The target was glutathione peroxidase.

Target sequence: MAIHEHDCRTHRGEPFNLQALKGQVLLIVNVASRCGYTPQLRELERLYGRYRDRGFTVLAFPCNQFARQAPESALDFCAMSSSQYGVTFPIMQKVKVNGSQAHPLFKELKQHAPGVLGTTLIKWNFTKFLVGRDGRVIRRFAPGEGRDVLALALEEALDET

Starting minibinder: GPYEELMRDYTDADVHEIIAYPEDLVRRIERGTGPGYVSEAELRRAIAFYEELLRQKAARRAQ

This is the structural model for those sequences.
Amino acid sequence: MAIHEHDCRTHRGEPFNLQALKGQVLLIVNVASRCGYTPQLRELERLYGRYRDRGFTVLAFPCNQFARQAPESALDFCAMSSSQYGVTFPIMQKVKVNGSQAHPLFKELKQHAPGVLGTTLIKWNFTKFLVGRDGRVIRRFAPGEGRDVLALALEEALDET
Amino acid sequence: GPYEELMRDYTDADVHEIIAYPEDLVRRIERGTGPGYVSEAELRRAIAFYEELLRQKAARRAQ
């Protein structure tokens, strides 16, 4: 609902129609190219391939706010992710996720799925937000949380009508 | 510069909260319970980056 109302752009700067994703489960992720977690792009692609036909999409937003581990343009990030990790899910505009200039989408995600320590701050690359078919923010996942935990939560979200 | 971009985004308290993440991962690696693909060297470089950010923020206030 509110999630689908945000103005988002692709890696090329073109408007991205979030309204068209109503009814799909979304995994929204801040990503980086120079992080030990960057190989998770391949794991996210496997997840996307497995579940896309059941109404699932990954939206990946490059973000340079964590130790400058995404210094390149969104265009270059997209080229790298496709060539090195086989990514086919949308690579989005480069964003800030923390601070007053954080993208409004991430401000809303953080408010509805806060972290464990009582602040909403996103703490590292590859933090993930699961959003249900109706636009409800279900939960946040830390970068190191296991594949099985994420897959189980995704299955539950997909089973909701 | 790279530090200037982040100085506007974060208070000192924010930086301390963010830095706690790689610090915790270093402790887990030292105990043998860390993630397999994030190296201690990478995490220590990230910690050093944020320590320098804090130093530069402090230097700016002293001017």
């Amino acid at each position: 609902m509110a999630i689908h109302e945000h103005d988002c752009r692709t890696h090329r700067g073109e408007p991205f129609n979030l309204q068209a994703l109503k009814g799909q489960v979304l995994l929204i992720v801040n990503v980086a190219s120079r992080c030990g977690y960057t190989p998770q792009l391949r794991e996210l692609e496997r997840l996307y391939g497995r579940y896309r036909d059941r109404g699932f999409t990954v939206l990946a937003f490059p973000c340079n706010q964590f130790a400058r581990q995404a210094p390149e343009s969104a265009l270059d990030f997209c080229a790298m992710s496709s060539s090195q990790y086989g990514v086919t899910f949308p690579i989005m505009q480069k964003v800030k996720v923390n601070g007053s200039q954080a993208h409004p989408l991430f401000k809303e995600l953080k408010q509805h799925a806060p972290g464990v320590l009582g602040t909403t701050l996103i703490k590292w690359n590859f933090t993930k937000f699961l959003v249900g078919r109706d636009g409800r923010v279900i939960r946040r996942f830390a970068p190191g949380e296991g594949r099985d935990v994420l897959a189980l939560a995704l299955e539950e979200a997909l089973d909701e009508t | 510069g790279p530090y200037e971009e982040l100085m506007r985004d974060y208070t000192d308290a924010d930086v301390h909260e963010i830095i706690a993440y790689p610090e915790d991962l270093v402790r887990r690696i030292e105990r043998g319970t860390g993630p397999g693909y994030v190296s201690e060297a990478e995490l220590r470089r990230a910690i050093a980056f944020y320590e320098e950010l804090l130093r530069q923020k402090a230097a700016r206030r002293a001017q």

All structures and binding effects described here were predicted by computation, and none was measured.

The first variant put D9->E + A58->K into the starting design, which served as the reference, meaning the best design so far. Binder D9 had hydrogen-bonded to target Q65 and formed a salt bridge with K96, while A58 had no lasting contact. Predicted affinity decreased sharply. E9 reached target G99, S100 and Q101 instead, and K58 remained unengaged. The longer acid may have overshot its partners, though the two substitutions were not separated.

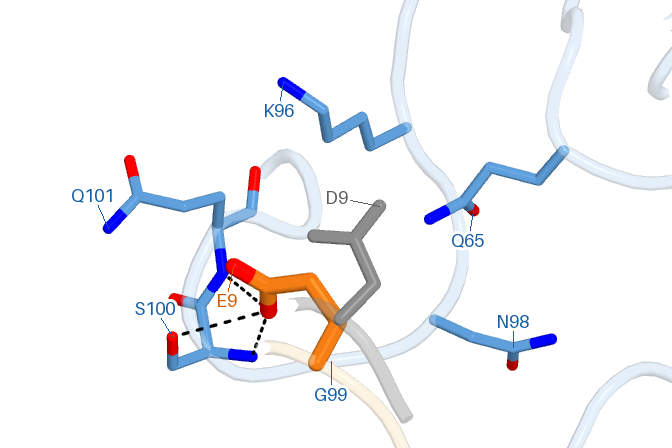
D9->E near target Q65, K96, S100 and Q101, with the old side chain gray, the new one orange and target residues blue. Throughout, dashed lines are the polar contacts of just the one model drawn; the text goes by what most predictions agree on, which may be fewer bonds.

F49->W enlarged a ring in the binder's third helix that lay against target A67 and R68. With tryptophan introduced, the modelled complex was much weaker. W49 kept both partners, but contacts elsewhere with target Q65 and Q40 disappeared, so its bulk may have shifted the binder.

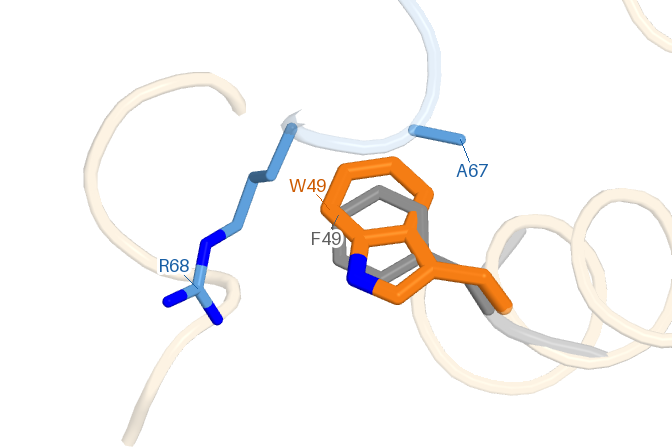
F49->W beside target A67 and R68.

A46->T altered a small residue in the same helix, facing target W124. The calculations suggested far poorer binding. T46 still touched W124, but binder E42 lost target C35 and Q69. There was probably little room for a branched side chain.

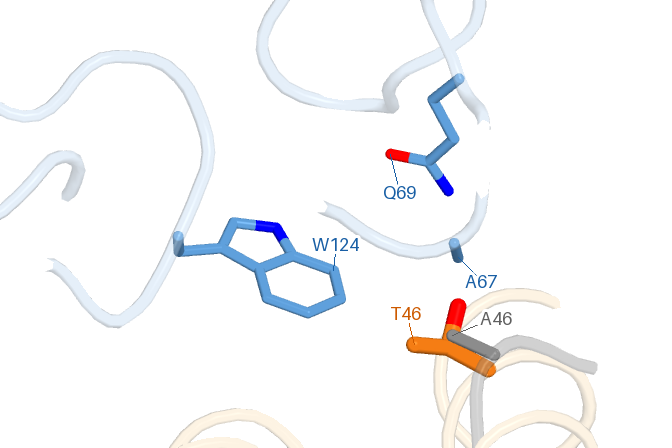
A46->T among target A67, Q69 and W124.

In Y21->L + E42->S, the tyrosine had touched target Y37, W124 and P143, and the glutamate had hydrogen-bonded to target Q69 and the G36 backbone. In predicted binding, this variant was far inferior to the reference. It could not be placed reliably on the target, so loss of the broad aromatic surface is only a possible explanation.

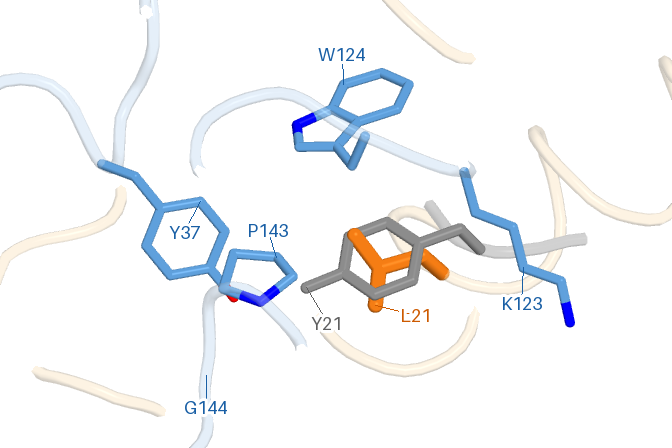
Y21->L near target Y37, W124 and P143.

D9->Y + E17->N replaced two acids that formed salt bridges with target K96 and K123, respectively. Following these substitutions, the binder was expected to bind much less tightly. No dependable arrangement emerged, plausibly because both lysines had lost these charged partners.

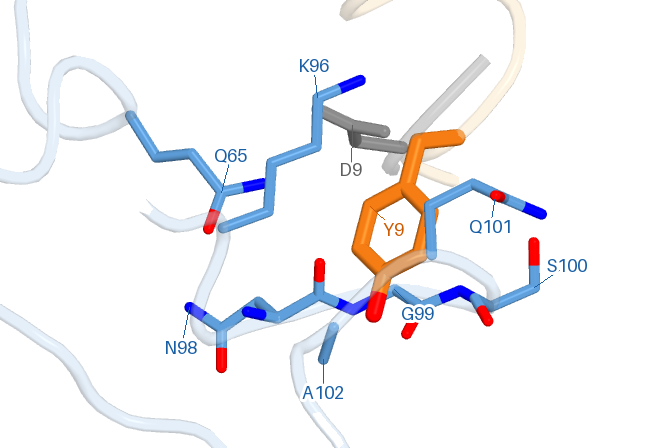
D9->Y, overlaid on the reference pose, near target Q65 and K96.

E17->W + Y21->M changed two residues in the second helix, the first touching target T119, L121 and K123, the other Y37, W124 and P143. This variant was dropped, with far worse predicted binding. Its position was uncertain, but the new hydrophobic groups presumably could not make up for a salt bridge and a fitted ring.

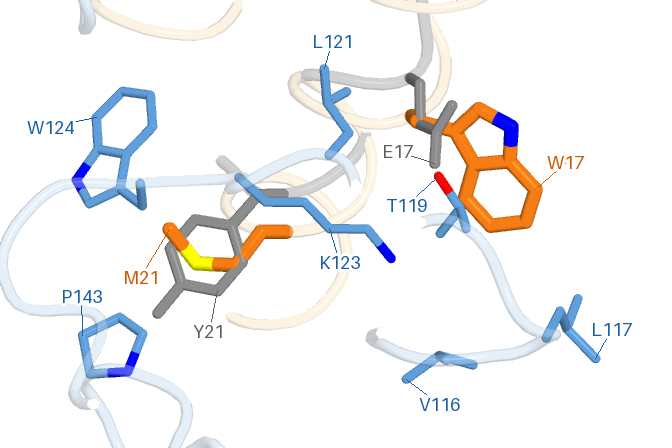
E17->W + Y21->M near target T119, L121, K123 and W124.

A41->E + Y50->F paired a position lacking steady contact with a tyrosine that rested against target F66, A67 and W124 and hydrogen-bonded to the backbone of Q65 and A67. Predicted affinity increased, and both substitutions entered the reference. F50 kept the ring contacts without the hydrogen bonds, while E41 stayed unengaged. The hydroxyl may not have repaid the cost of shedding water, although an indirect contribution from E41 cannot be excluded.

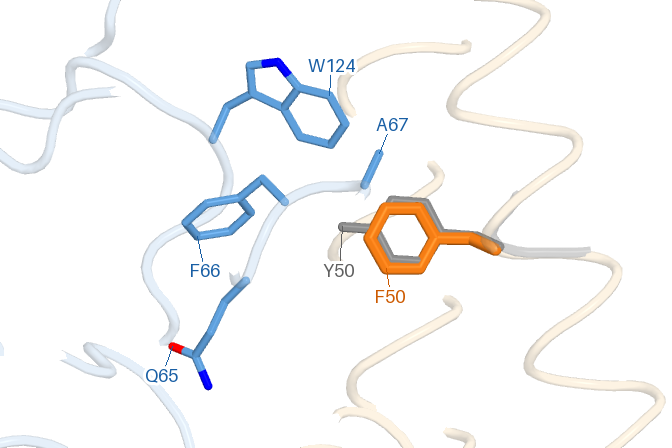
Y50->F beside target Q65, F66, A67 and W124.

D9->N + A46->V neutralized the partner of target Q65 and K96 and enlarged the alanine against W124. With both introduced, the modelled complex was far weaker. Its geometry was unresolved. Valine branches as threonine does, so crowding was again plausible, as was a cost from the missing charge.

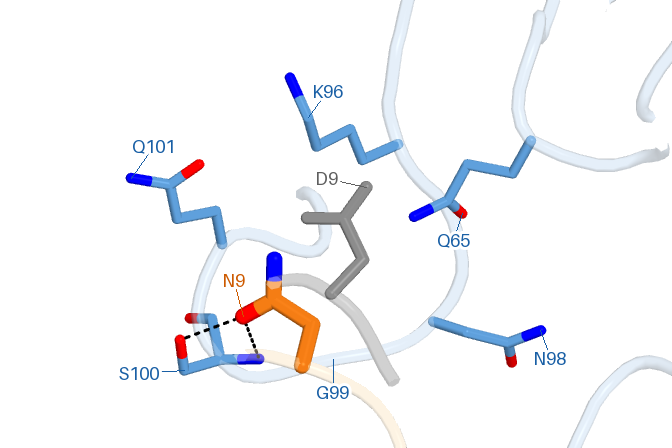
D9->N near target Q65 and K96.

E5->S + Y10->A shortened an acid then paired with target K96, and a tyrosine that touched N98 and hydrogen-bonded to the Q65 backbone. Computation suggested much poorer binding. No trustworthy placement was found, and either lost interaction could have mattered.

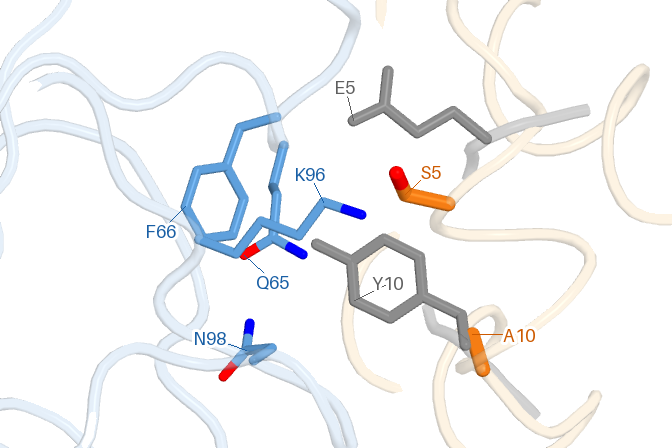
E5->S + Y10->A, overlaid on the reference pose, near target Q65, K96 and N98.

D14->M replaced an acid in the second helix that lay against target L121. Predicted binding was about on par with the reference, so D14 stayed. M14 kept L121 and also reached target N98, suggesting a tolerant position where extra contact bought little.

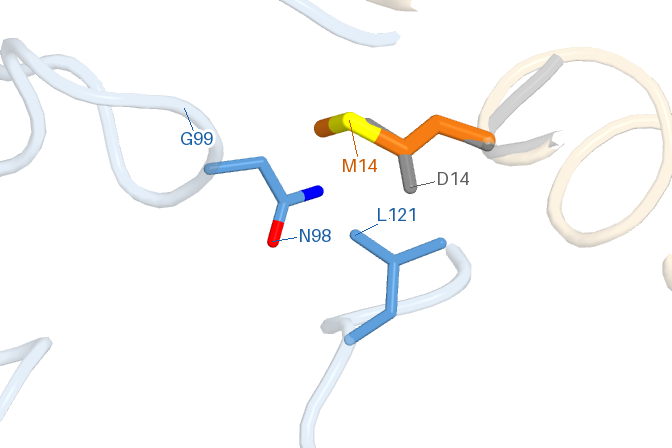
D14->M near target N98, G99 and L121.

I18->R + F50->G removed two hydrophobic side chains that together covered target F66, A67, L121 and W124. Afterward, the binder was expected to hold far less tightly. It had no reliable modelled position. Adding a charge and deleting a ring probably disrupted the nonpolar patch, and glycine may also have destabilized the helix.

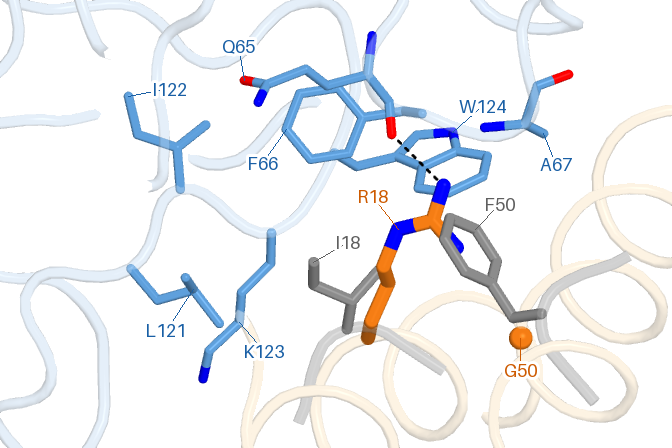
I18->R + F50->G around target F66, A67, L121 and W124.

P35->D + V38->M changed a binder loop in which the proline touched target Y37 and the valine touched G36 and Y37. This variant was a keeper, predicted to bind better, and became the reference. Beyond the old contacts, D35 hydrogen-bonded to target Y37 and reached G144, while M38 extended to target W124. Either the polar bond or the longer nonpolar reach could explain the gain.

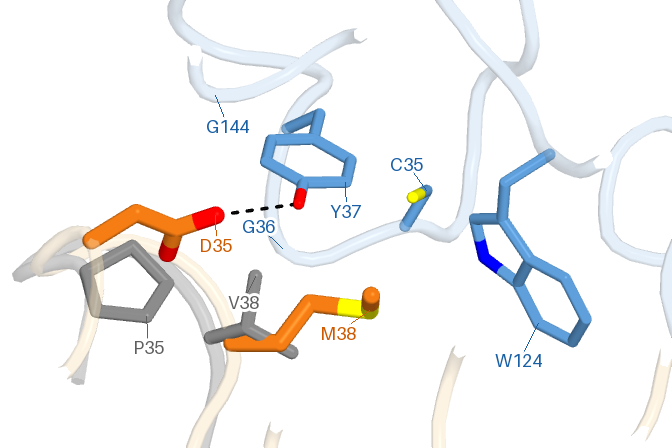
P35->D + V38->M near target G36, Y37, W124 and G144.

In E5->D + I18->K, the glutamate by now only grazed target K96, whereas the isoleucine sat against F66, L121 and W124. Predicted affinity fell steeply. The binder adopted a different pose, with D5 unengaged and K18 forming a salt bridge to target E45 near the like-charged R52. As with arginine, a charge at position 18 seemed incompatible with the original hydrophobic site.

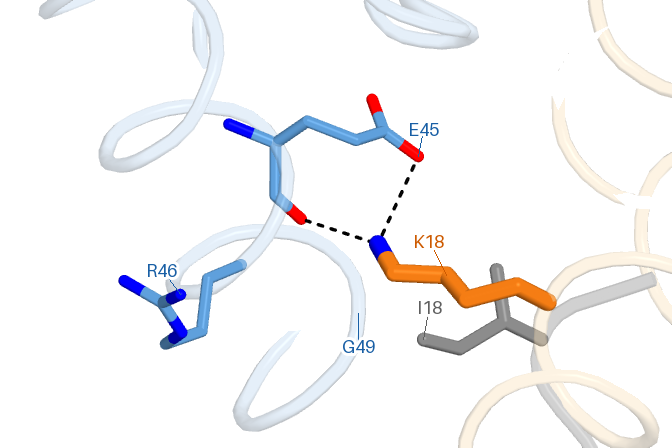
I18->K, with the old binder overlaid on the variant's pose, near target E45, R46 and G49.

L6->H + E42->T replaced a leucine against target Q65 and the glutamate contacting C35, G36 and Q69. With these in place, the modelled complex was about as tight, and neither was kept. H6 added hydrogen bonds to the backbone of target Q65 and A67, while T42 had no steady contact. A gain may have offset a loss, or both positions may have mattered little.

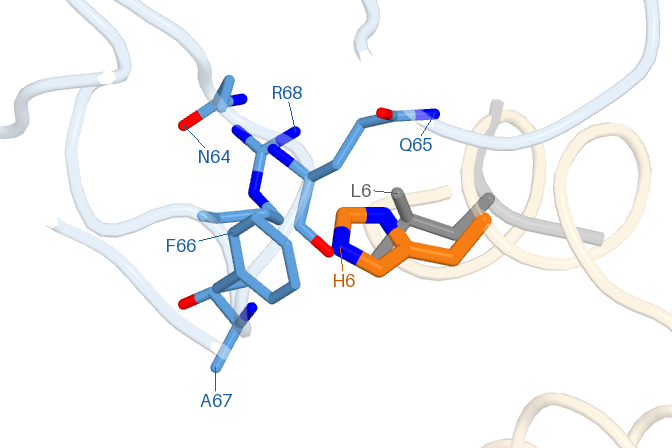
L6->H near target Q65, A67 and R68.

D35->E lengthened the loop acid touching target Y37 and G144. The calculations suggested essentially unchanged binding, and D35 remained. E35 lost G144 but preserved the hydrogen bond to target Y37, so the glycine contact was probably minor.

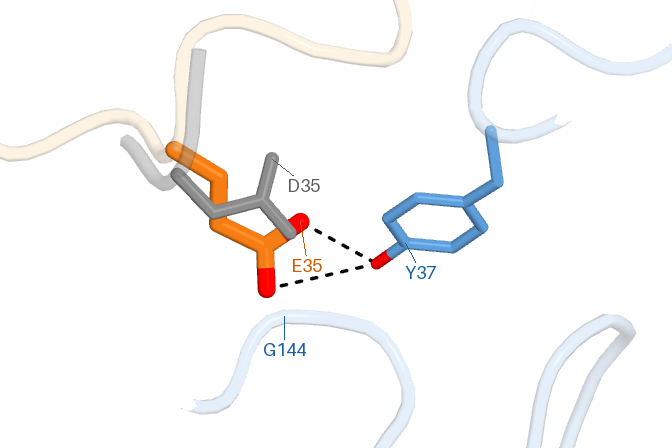
D35->E beside target Y37 and G144.

P22->L replaced a proline in the second helix that touched target W124. In predicted binding, the variant was superior to the reference and took its place. L22 still met W124, and binder Y10 gained target L121, although binder I18, Y21 and E42 each lost an interaction. These contacts do not clearly explain the gain, but leucine may have fitted the tryptophan better or favored a more regular helix.

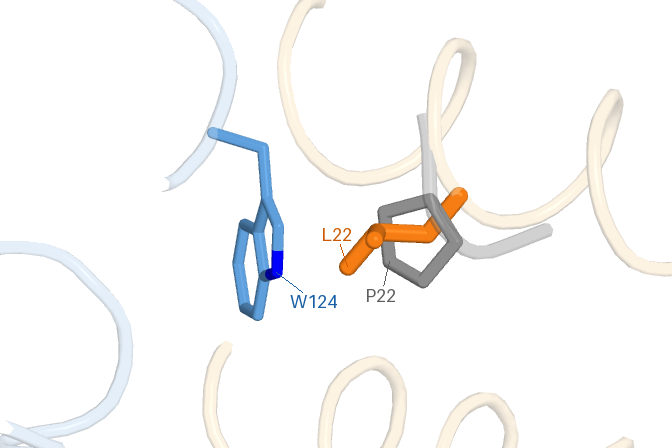
P22->L beside target W124.

Q56->R + K57->M changed two residues late in the third helix, neither in steady contact with the target. Following the change, the binder was expected to bind about as tightly as the reference, which was retained. The new side chains also found no partners, probably because they lay outside the interface.

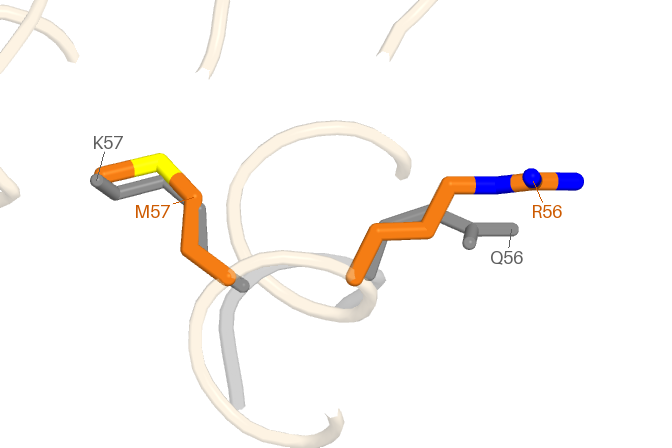
Q56->R + K57->M, with no target residue close enough to draw.

The best design overall carried P22->L + P35->D + V38->M + A41->E + Y50->F. It was predicted to bind far better than the start, and its interface was modelled with confidence.

Final sequence: GPYEELMRDYTDADVHEIIAYLEDLVRRIERGTGDGYMSEEELRRAIAFFEELLRQKAARRAQ

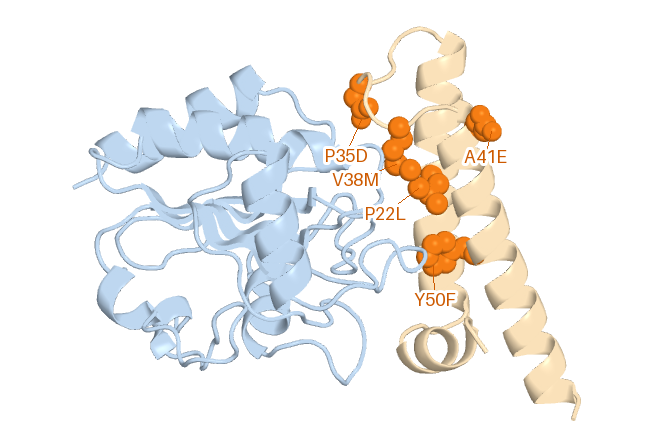
The final complex, with the target pale blue, the binder pale orange and side chains that differ from the start as orange spheres.

For this target, the predictions favor a hydrophobic cluster around W124 and the nearby F66, A67 and L121. The binder supplied it with aliphatic side chains at I18 and L22, a flexible M38, a small A46, and rings at Y21 and F50, with F49 against target A67 and R68. Around that cluster, the favored design placed acids at binder D9 and E17 opposite target K96 and K123, kept Y10 beside target Q65 and N98, and offered target Y37 a hydrogen-bond acceptor at position 35, where aspartate and glutamate served alike. Several of these preferences rest on paired substitutions, and among the retained changes only L22 was introduced alone.

The predictions argue against a positive charge at binder position 18, branching at 46 and tryptophan at 49. Every variant that replaced D9, E17 or Y21 also fared much worse, though always alongside another substitution. The changes tried at binder positions 14, 56 and 57 offered no predicted benefit.